The surface we are looking at belongs to a DUF7768 domain-containing protein from Eubacteriales. The binder, an antibody Fv, covers a helix bearing a lysine and two glutamates, together with neighbouring strands and loops that mix hydrophobic and charged side chains.

Here is the target: MLKKGMYYICSPLSASTKEEIQKNMLQARHYMESISQSFSCRAIAPHAYLPELLDDQSQRERSLGLAIGQVLLSWCDGLIVCGDVISSGMKKEIEAAEKKQIPIYFYRENRRGFYISTYRKQERKNEMQI

And here is the starting Fv: VH: QVQLVESGGGLVKPGGSLRLSCAASGFTFSTYDMTWIRQAPGQGLEWVSYINSDGSDTYYADSVKGRFTISRDNAKNSLFLQMNSLRVEDTAVYYCARYGALGRFDVWGQGTTVTVSS VL: DIQMTQSPSSLSASVGDRVTITCRASQSIMEIINWYQQKPGKAPKLLIYATDSLASGVPSRFSGSGSGTDFTLTISSLQPEDFATYYCQQFDESSPITFGQGTRLEIK

Computed backbone of the complex, before any changes:
Amino acid sequence: MLKKGMYYICSPLSASTKEEIQKNMLQARHYMESISQSFSCRAIAPHAYLPELLDDQSQRERSLGLAIGQVLLSWCDGLIVCGDVISSGMKKEIEAAEKKQIPIYFYRENRRGFYISTYRKQERKNEMQI
Amino acid sequence: QVQLVESGGGLVKPGGSLRLSCAASGFTFSTYDMTWIRQAPGQGLEWVSYINSDGSDTYYADSVKGRFTISRDNAKNSLFLQMNSLRVEDTAVYYCARYGALGRFDVWGQGTTVTVSS
Amino acid sequence: DIQMTQSPSSLSASVGDRVTITCRASQSIMEIINWYQQKPGKAPKLLIYATDSLASGVPSRFSGSGSGTDFTLTISSLQPEDFATYYCQQFDESSPITFGQGTRLEIK
């Protein structure tokens, strides 16, 4: 169960086609909605919106987008890794969370809803089915 | 500079006990999760046990569960493995390793040898 | 538990060769595979983490790739110091950490 707070959504964005990028942005909004509706918390997904605000073809604006993400992460109480694909951008976010000692969670979907895991070794997880 | 040094290995009979130690230096030990990984002679690597940074969570491989206890003393920058009811199949070099994000073991000690034999 | 199977178990190659080692998971996993190099009498050393990220101080001739169940470590131009045993290691949030059985790379 997630405690009250703000949680950073870590999920894919970049892809080879504009259609896939849009799909990734929509998927990130889905994660944000699912988590925010199921818990007393705020889930944020900057990568779901920043490509609409900042010019991806501008090196300066791309760097600004990355900096905005890092600042937002530093204010979060947790980082939630969504999906099985771990992109290079996601690796950087996960490593930043580790350095800042921000707890890392995993979001997984099944046919009945979703669950969030906080441990993954030998322990059966404290799962919440929705 | 970043260093892990294991000690406490030796020869012991089946059913006996040993306590392994791992001394950490060159990094902030209390902020890192830690592990024990072992390697039997001529064999591959096997994860043994894990402990989180404040010692509140521990996990064990099925092969050692109930017999081994991992612990840490953050004030002394030390990791421990208490091994009880030792079996011949526990014979291995035991490594302590620092556990990083994405499940990586980025710092390893030199290992200490445990031999369980009649 | 997730089993990791490496191919080949051993390999003979010459200095300058391109070498590829394969690691296969028994089920689909997160794209988090770490690779280690171990020389005789020494502790393992991290080479690649999270499938394709080079660890600090590792030469650029080492690279990793893969997805789903199939992952590879590639050495683009083999050097004398690369003769060692290589291990893959999976990380999946729902399963204990496991290593492949190892691949011994020997000089031809």
């Amino acid at each position: 169960m997630l405690k009250k707070g703000m949680y950073y959504i870590c999920s894919p964005l970049s892809a080879s086609t504009k259609e896939e990028i849009q799909k990734n942005m929509l998927q990130a909004r889905h994660y944000m909605e699912s988590i925010s509706q199921s818990f007393s918390c705020r889930a944020i997904a900057p990568h779901a919106y920043l490509p609409e605000l900042l010019d991806d073809q501008s090196q300066r604006e791309r760097s600004l987008g990355l900096a905005i993400g890092q600042v937002l992460l530093s204010w979060c109480d947790g980082l939630i890794v969504c999906g099985d694909v771990i992109s290079s951008g996601m690796k950087k976010e996960i490593e930043a969370a580790e350095k800042k000692q921000i707890p890392i969670y995993f979001y997984r979907e099944n046919r009945r809803g979703f669950y969030i895991s906080t441990y993954r070794k030998q322990e059966r997880k404290n799962e919440m089915q929705i | 500079q970043v260093q892990l040094v294991e000690s406490g290995g030796g020869l012991v009979k089946p059913g006996g006990s040993l306590r392994l130690s791992c001394a950490a230096s060159g990094f902030t030990f209390s902020t890192y999760d830690m592990t024990w990984i072992r390697q039997a002679p001529g064999q591959g690597l096997e994860w043994v046990s894990y402990i989180n940074s404040d010692g509140s969570d521990t996990y064990y491989a099925d092969s050692v569960k109930g017999r081994f206890t991992i612990s840490r003393d953050n004030a002394k920058n030390s990791l421990f493995l208490q091994m009880n009811s030792l079996r011949v199949e526990d014979t291995a070099v035991y490594y302590c390793a620092r556990y990083g994000a994405l499940g990586r073991f980025d710092v390893w000690g030199q290992g200490t040898t445990v031999t369980v034999s009649s | 538990d997730i089993q990791m199977t490496q191919s080949p178990s051993s390999l003979s190659a010459s200095v300058g060769d391109r070498v590829t080692i394969t690691c296969r998971a028994s089920q689909s996993i997160m794209e988090i595979i770490n690779w280690y190099q171990q020389k005789p009498g020494k502790a393992p050393k991290l080479l690649i983490y999270a499938t394709d990220s080079l660890a600090s101080g590792v030469p650029s001739r080492f690279s990793g790739s893969g997805s789903g169940t199939d992952f590879t470590l590639t050495i683009s131009s083999l050097q004398p110091e690369d003769f060692a045993t290589y291990y893959c290691q999976q990380f999946d949030e729902s399963s204990p950490i496991t290593f492949g059985q190892g691949t011994r790379l020997e000089i031809k």

Every structure and outcome we discuss is a computed prediction about the interface, not a measurement. Numbering is sequential along each chain. Binder residues carry VH or VL, and all others are the target's. Each mutant is compared with its parent, the best design so far.

## Mutant 1: both CDR3 loops

Per the model, VH Y99F + VH G100R + VH L102F + VL S94G probably boosts affinity. VH G100 only brushes helix residue E98, whereas the arginine forms a salt bridge to it, and VH R104 gives its own bridge up. VH L102 rests on I94, while the broader phenylalanine covers K91, I94 and E95. The other two positions make only glancing contacts, before and after. Better coverage of the helix is a plausible cause, though no swap is tested alone. All four go forward in the new parent.

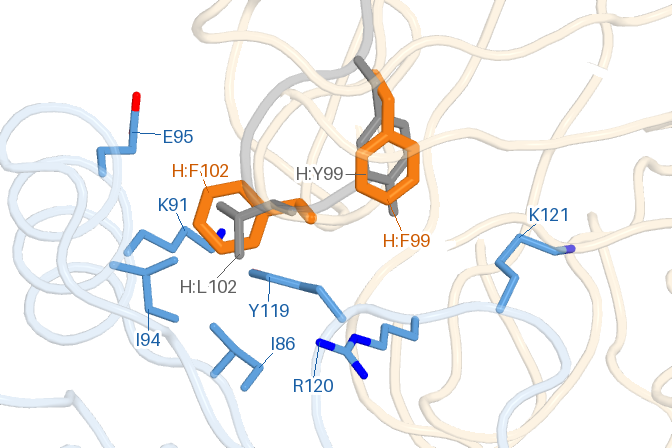
VH L102F + VH Y99F near K91, I94, E95 and Y119, with old side chains gray, new ones orange and target residues blue. Only one of the repeated predictions is pictured each time, with dashes for its possible hydrogen bonds; the text counts only contacts that most of the models share.

## Mutant 2: an amide in CDR-L2

The VL S53N mutant, set against the parent, is predicted to be a much weaker binder. The serine just reaches K91, and with asparagine the model cannot place the Fv reliably. Perhaps there is little room here, but so light a contact does not explain the loss.

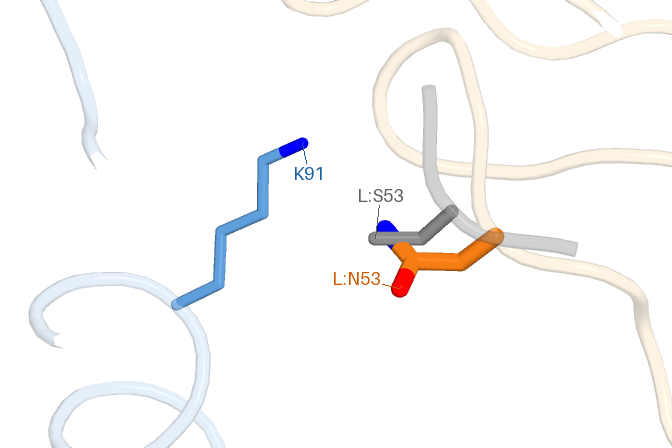
VL S53N beside target K91.

## Mutant 3: a CDR-H3 arginine

Per the model, VH R104S probably leaves recognition intact. In this parent the arginine only grazes E95 and E98, and serine makes no lasting contact. Elsewhere, VH Y50 meets R120 and VL S53 hydrogen-bonds to K91. The arginine seems dispensable now that VH R100 pairs with E98. The parent stays.

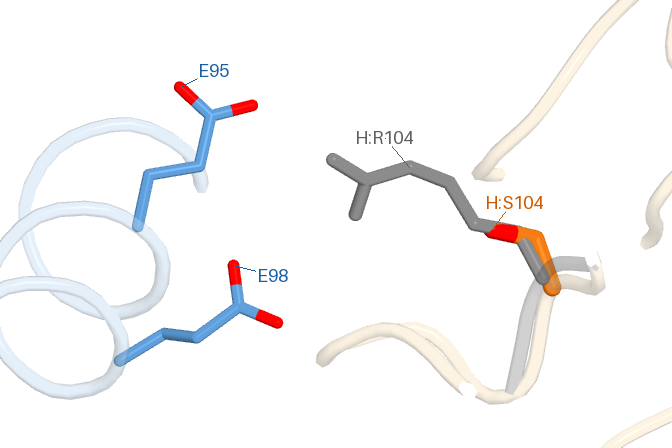
VH R104S with target E95 and E98.

## Mutant 4: polar swaps in CDR-L3

VL F91S + VL S95N probably does not alter modelled affinity. VL F91 lightly touches F106 and Y119, and serine keeps only the touch on Y119. VL N95 loses a faint contact with K121. VH Y50 and VH F99 engage R120, which may offset the lost backbone hydrogen bond between VL E31 and D84. Neither swap is kept.

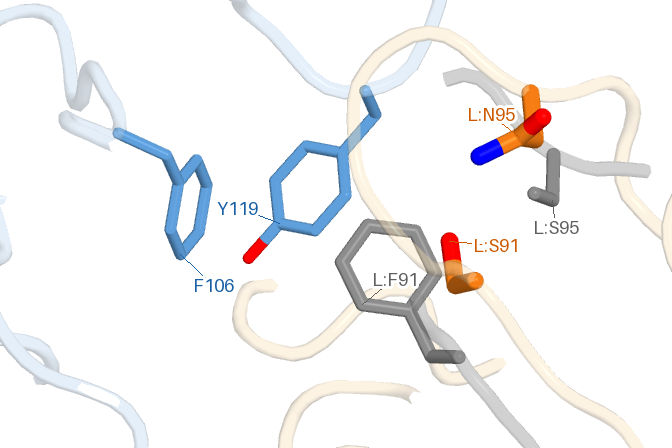
VL F91S + VL S95N with target F106 and Y119.

## Mutant 5: four loops at once

Set against the parent, VH T31S + VH R104I + VL A50Y + VL D92L is a far weaker predicted binder. The two VH residues have only marginal contacts to lose. But VL A50 lies against K91 and hydrogen-bonds to it through the backbone, and VL D92 forms a salt bridge with R108. Tyrosine may crowd the lysine, and leucine cannot pair with a charge. With no trustworthy pose, we cannot divide the blame.

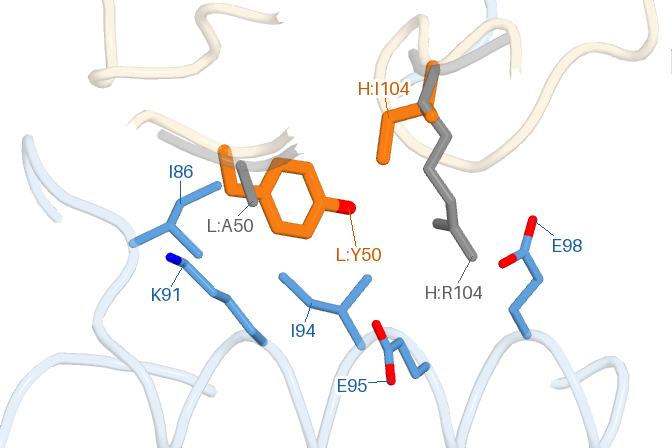
VL A50Y + VH R104I with target I86, K91, E95 and E98.

## Mutant 6: arginine and valine in VL

Per the model, VL S53R + VL I97V probably impairs recognition severely. No convincing complex emerges. VL I97 has no stable target contact, while VL S53 borders K91, where arginine would add bulk and a like charge. That makes arginine the likelier culprit, without clearing valine.

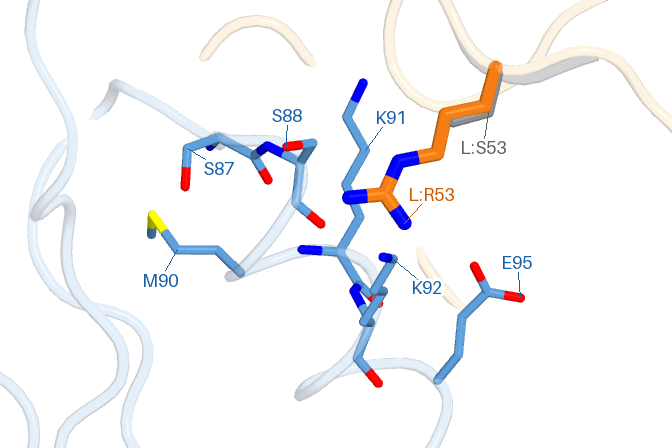
VL S53R laid onto the parent's pose, near target S88, K91, K92 and E95.

## Mutant 7: an acid in CDR-L2

VL A50E probably lowers predicted affinity sharply. Glutamate beside K91 might suggest a salt bridge, yet the model finds no dependable pose. Alanine already sits against that lysine, and VL D52 already supplies an opposite charge. I infer that a small side chain matters more here than another acid.

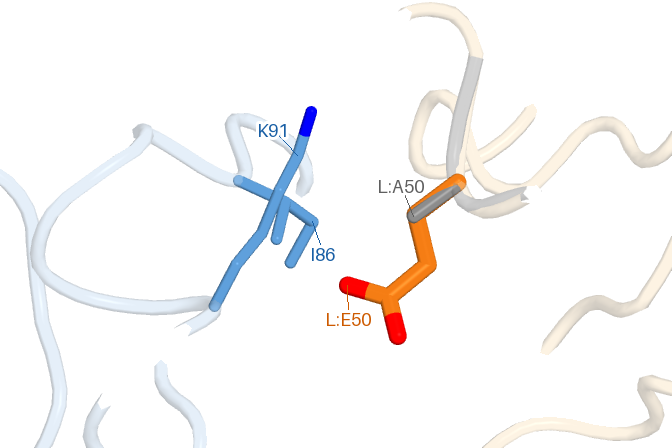
VL A50E laid onto the parent's pose, with target I86 and K91.

## Mutant 8: a ring in CDR-L3

The VL I97F mutant is predicted to be a stronger binder than the parent. Where isoleucine makes no steady contact, phenylalanine lies against Y119 and R120, presumably filling unused space. The pose shifts too: VH Y50 meets R120, VL S53 hydrogen-bonds to K91, and VL E93 leaves F106 and hydrogen-bonds to Y115. This becomes the parent.

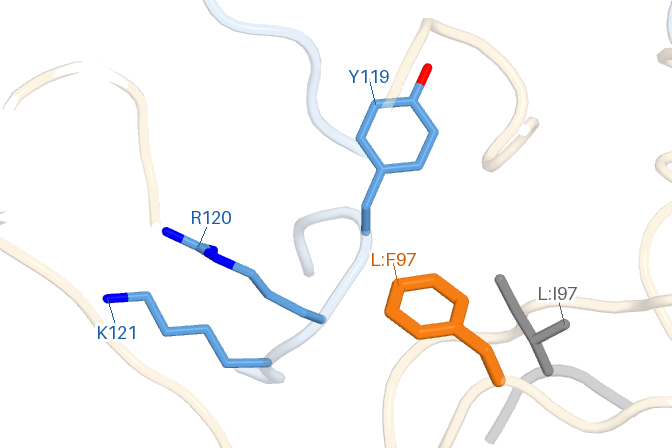
VL I97F with target Y119, R120 and K121.

## Mutant 9: moving a positive charge

Per the model, VH R100H + VL G94R probably impairs recognition badly. Histidine still contacts E98, but a hydrogen bond replaces the salt bridge. VL G94 only skims Q122, whereas the new arginine presses against R108, positive against positive. Hydrogen bonds to Y119 and K91 also disappear. Either electrostatic change could contribute.

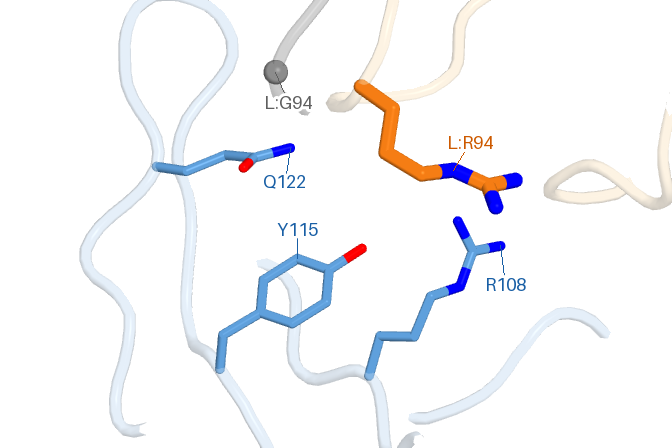
VL G94R with target R108, Y115 and Q122.

## Mutant 10: prolines and hydroxyls

Compared with the parent, VH F102P + VL S53P + VL F91T + VL D92S probably lowers computed affinity a great deal. It removes the ring covering the helix, the hydroxyl beside K91, the ring on F106 and Y119, and the acid paired with R108. Prolines may also distort the loops. The Fv has no reliable placement, and no single cause can be identified.

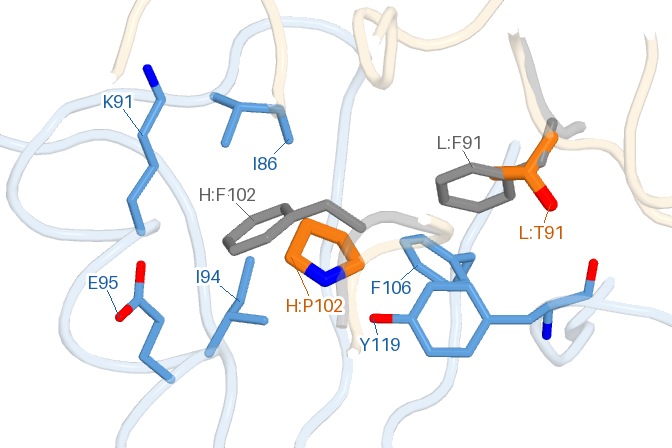
VH F102P + VL F91T laid onto the parent's pose, with target K91, I94, F106 and Y119.

## Mutant 11: larger side chains

The VH A101I + VH F102Y + VL D52E + VL E93Y mutant is expected to be a much weaker binder. In the parent, VH A101 and VH F102 fit against the helix, while VL D52 and VL E93 form salt bridges with K91 and R108, respectively. Every swap adds size, so crowding is plausible, but there is no credible pose to confirm it.

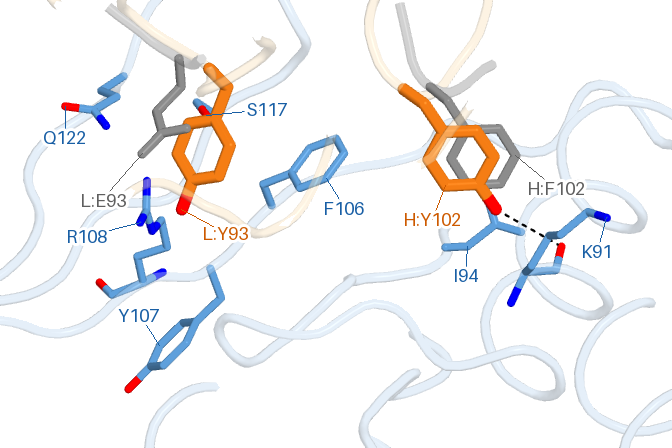
VL E93Y + VH F102Y with target K91, I94, F106 and R108.

## Mutant 12: an amide in CDR-H3

Per the model, VH A101N probably impairs recognition greatly. Alanine nestles against E98 and hydrogen-bonds to it through the backbone; with asparagine, the binding mode becomes uncertain. The position may have room for little more than a methyl group, which would also fit the isoleucine mutant we just saw.

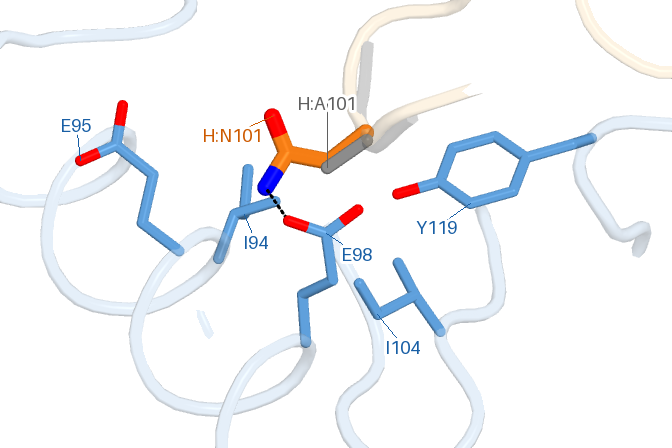
VH A101N with target I94, E98, I104 and Y119.

## Mutant 13: histidine and proline

Per the model, VH R104H + VL E93P probably boosts affinity substantially. Neither residue at VH 104 holds a target contact. VL E93 gives up its salt bridge to R108 and its contacts with Y115, and proline settles onto F106. VL M30 moves from R108 to D84 and I86, and the backbone hydrogen bond to Y119 passes from VH F102 to VH A101. Proline may offer both a nonpolar face and a stiffer loop, though its effect is not isolated. Both swaps enter the parent.

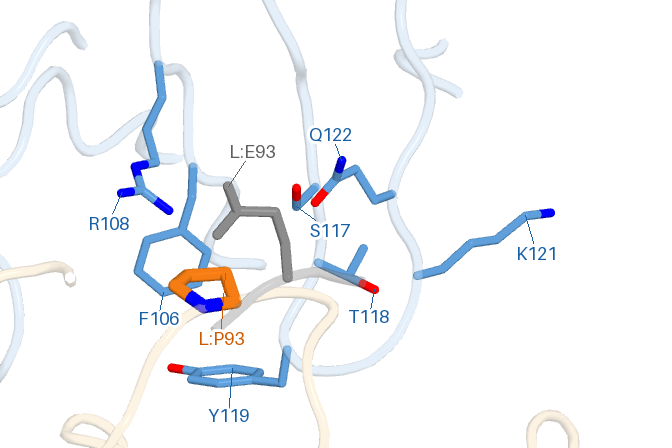
VL E93P with target F106, R108, S117 and Y119.

## Mutant 14: around the CDR2 loops

Set against this parent, VH Y59I + VL Y49H + VL D52Y + VL S53W is a far weaker predicted binder. The swaps replace the tyrosine lying on R120 and K121, the tyrosine hydrogen-bonded to E95, and the acid paired with K91. They also put tryptophan where serine grazes that lysine. No pose is convincing, so lost polar contacts and crowding remain guesses.

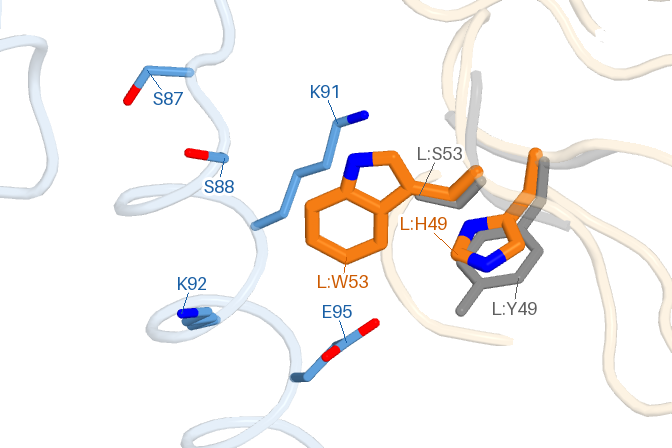
VL S53W + VL Y49H laid onto the parent's pose, near target K91, K92 and E95.

## Mutant 15: VH aromatics and a VL serine

Per the model, VH Y50S + VH Y59W + VH F99I + VL S53A probably impairs recognition heavily. The pose shifts. VH S50 loses R120, VH W59 sits on K121 and Q122 instead of R120 and K121, VH I99 adds R120 to its Y119 contact, and VL A53 loses touch with K91. New salt bridges link VH D33 to R120 and VH K65 to E123, but VL G94 and VL S95 lose their backbone hydrogen bonds to Y119 and R120. Apparently the new charge pairs do not repay those losses.

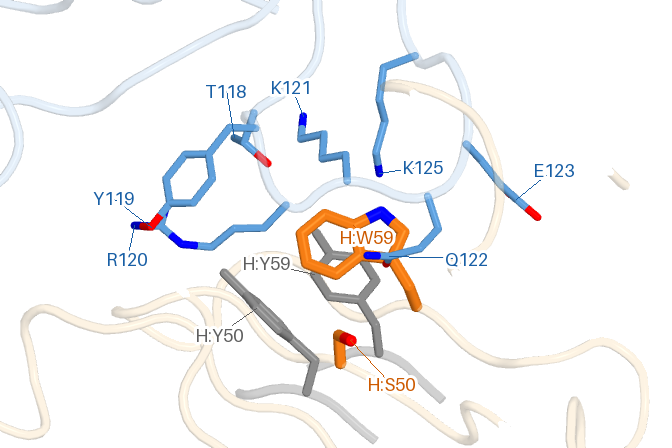
VH Y59W + VH Y50S with target R120, K121, Q122 and E123.

## Mutant 16: leucine in CDR-L3

VL P93L probably lowers predicted affinity. Leucine keeps the F106 contact and also reaches R108, yet VL G94 loses its backbone hydrogen bond to Y119, and VL M30 leaves D84 and I86. This suggests that proline contributes loop shape as well as nonpolar surface. The proline stays.

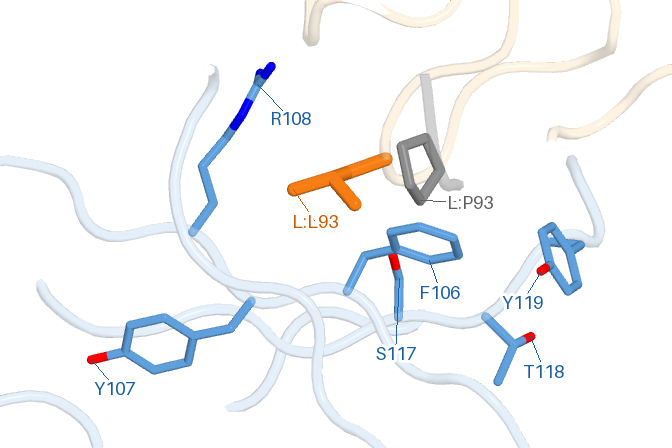
VL P93L with target F106, R108 and Y119.

## Mutant 17: histidine in CDR-H2

The VH Y50H mutant, set against the parent, is predicted to be a roughly equivalent binder. Both rings lie against R120, so a flat side chain may be all this contact needs. The swap is not carried forward.

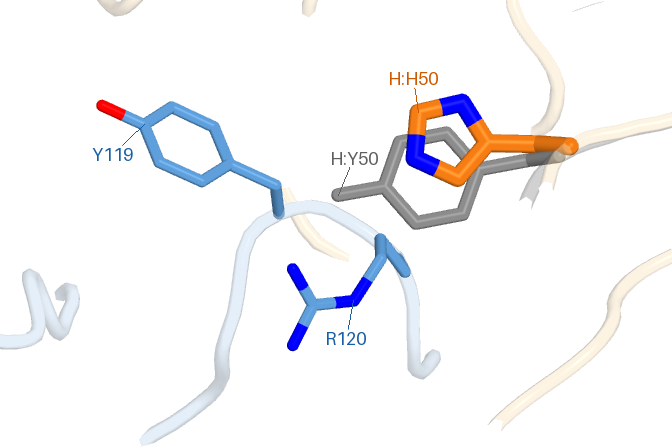
VH Y50H with target Y119 and R120.

## What this target wants

The best design combines mutants 1, 8 and 13, and is predicted to bind far better than the start. It carries VH Y99F + VH G100R + VH L102F + VH R104H + VL E93P + VL S94G + VL I97F.

Here is its sequence: VH: QVQLVESGGGLVKPGGSLRLSCAASGFTFSTYDMTWIRQAPGQGLEWVSYINSDGSDTYYADSVKGRFTISRDNAKNSLFLQMNSLRVEDTAVYYCARFRAFGHFDVWGQGTTVTVSS VL: DIQMTQSPSSLSASVGDRVTITCRASQSIMEIINWYQQKPGKAPKLLIYATDSLASGVPSRFSGSGSGTDFTLTISSLQPEDFATYYCQQFDPGSPFTFGQGTRLEIK

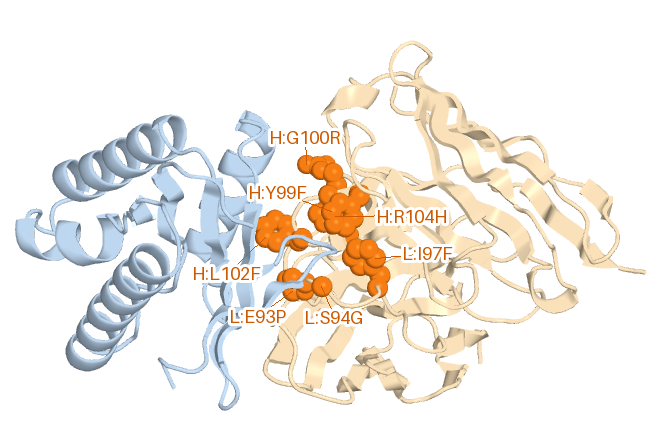
The whole final complex, target pale blue and binder pale orange, with side chains that differ from the start as orange spheres.

Along the helix, the predictions favor complementary charges around close packing: VH R100 pairs with E98, VL D52 pairs with K91, VL Y49 hydrogen-bonds to E95, and VH F102 covers K91, I94 and E95. They favor keeping VH A101, VL A50 and VL S53 small, since a single larger polar residue at any of them is very costly.

Across the strands and loops, they favor VL P93 on F106, an acid at VL 92 facing R108, and rings at VL 97, VH 50 and VH 59 around R120, although the evidence for VL 92 and VH 59 comes only from combined swaps. VH 104 and VL 91 appear more forgiving.

They argue against bulk beside the helix, positive charge next to R108, and changes that pull the CDR-L3 backbone off Y119 and R120, even when new side-chain contacts appear in exchange.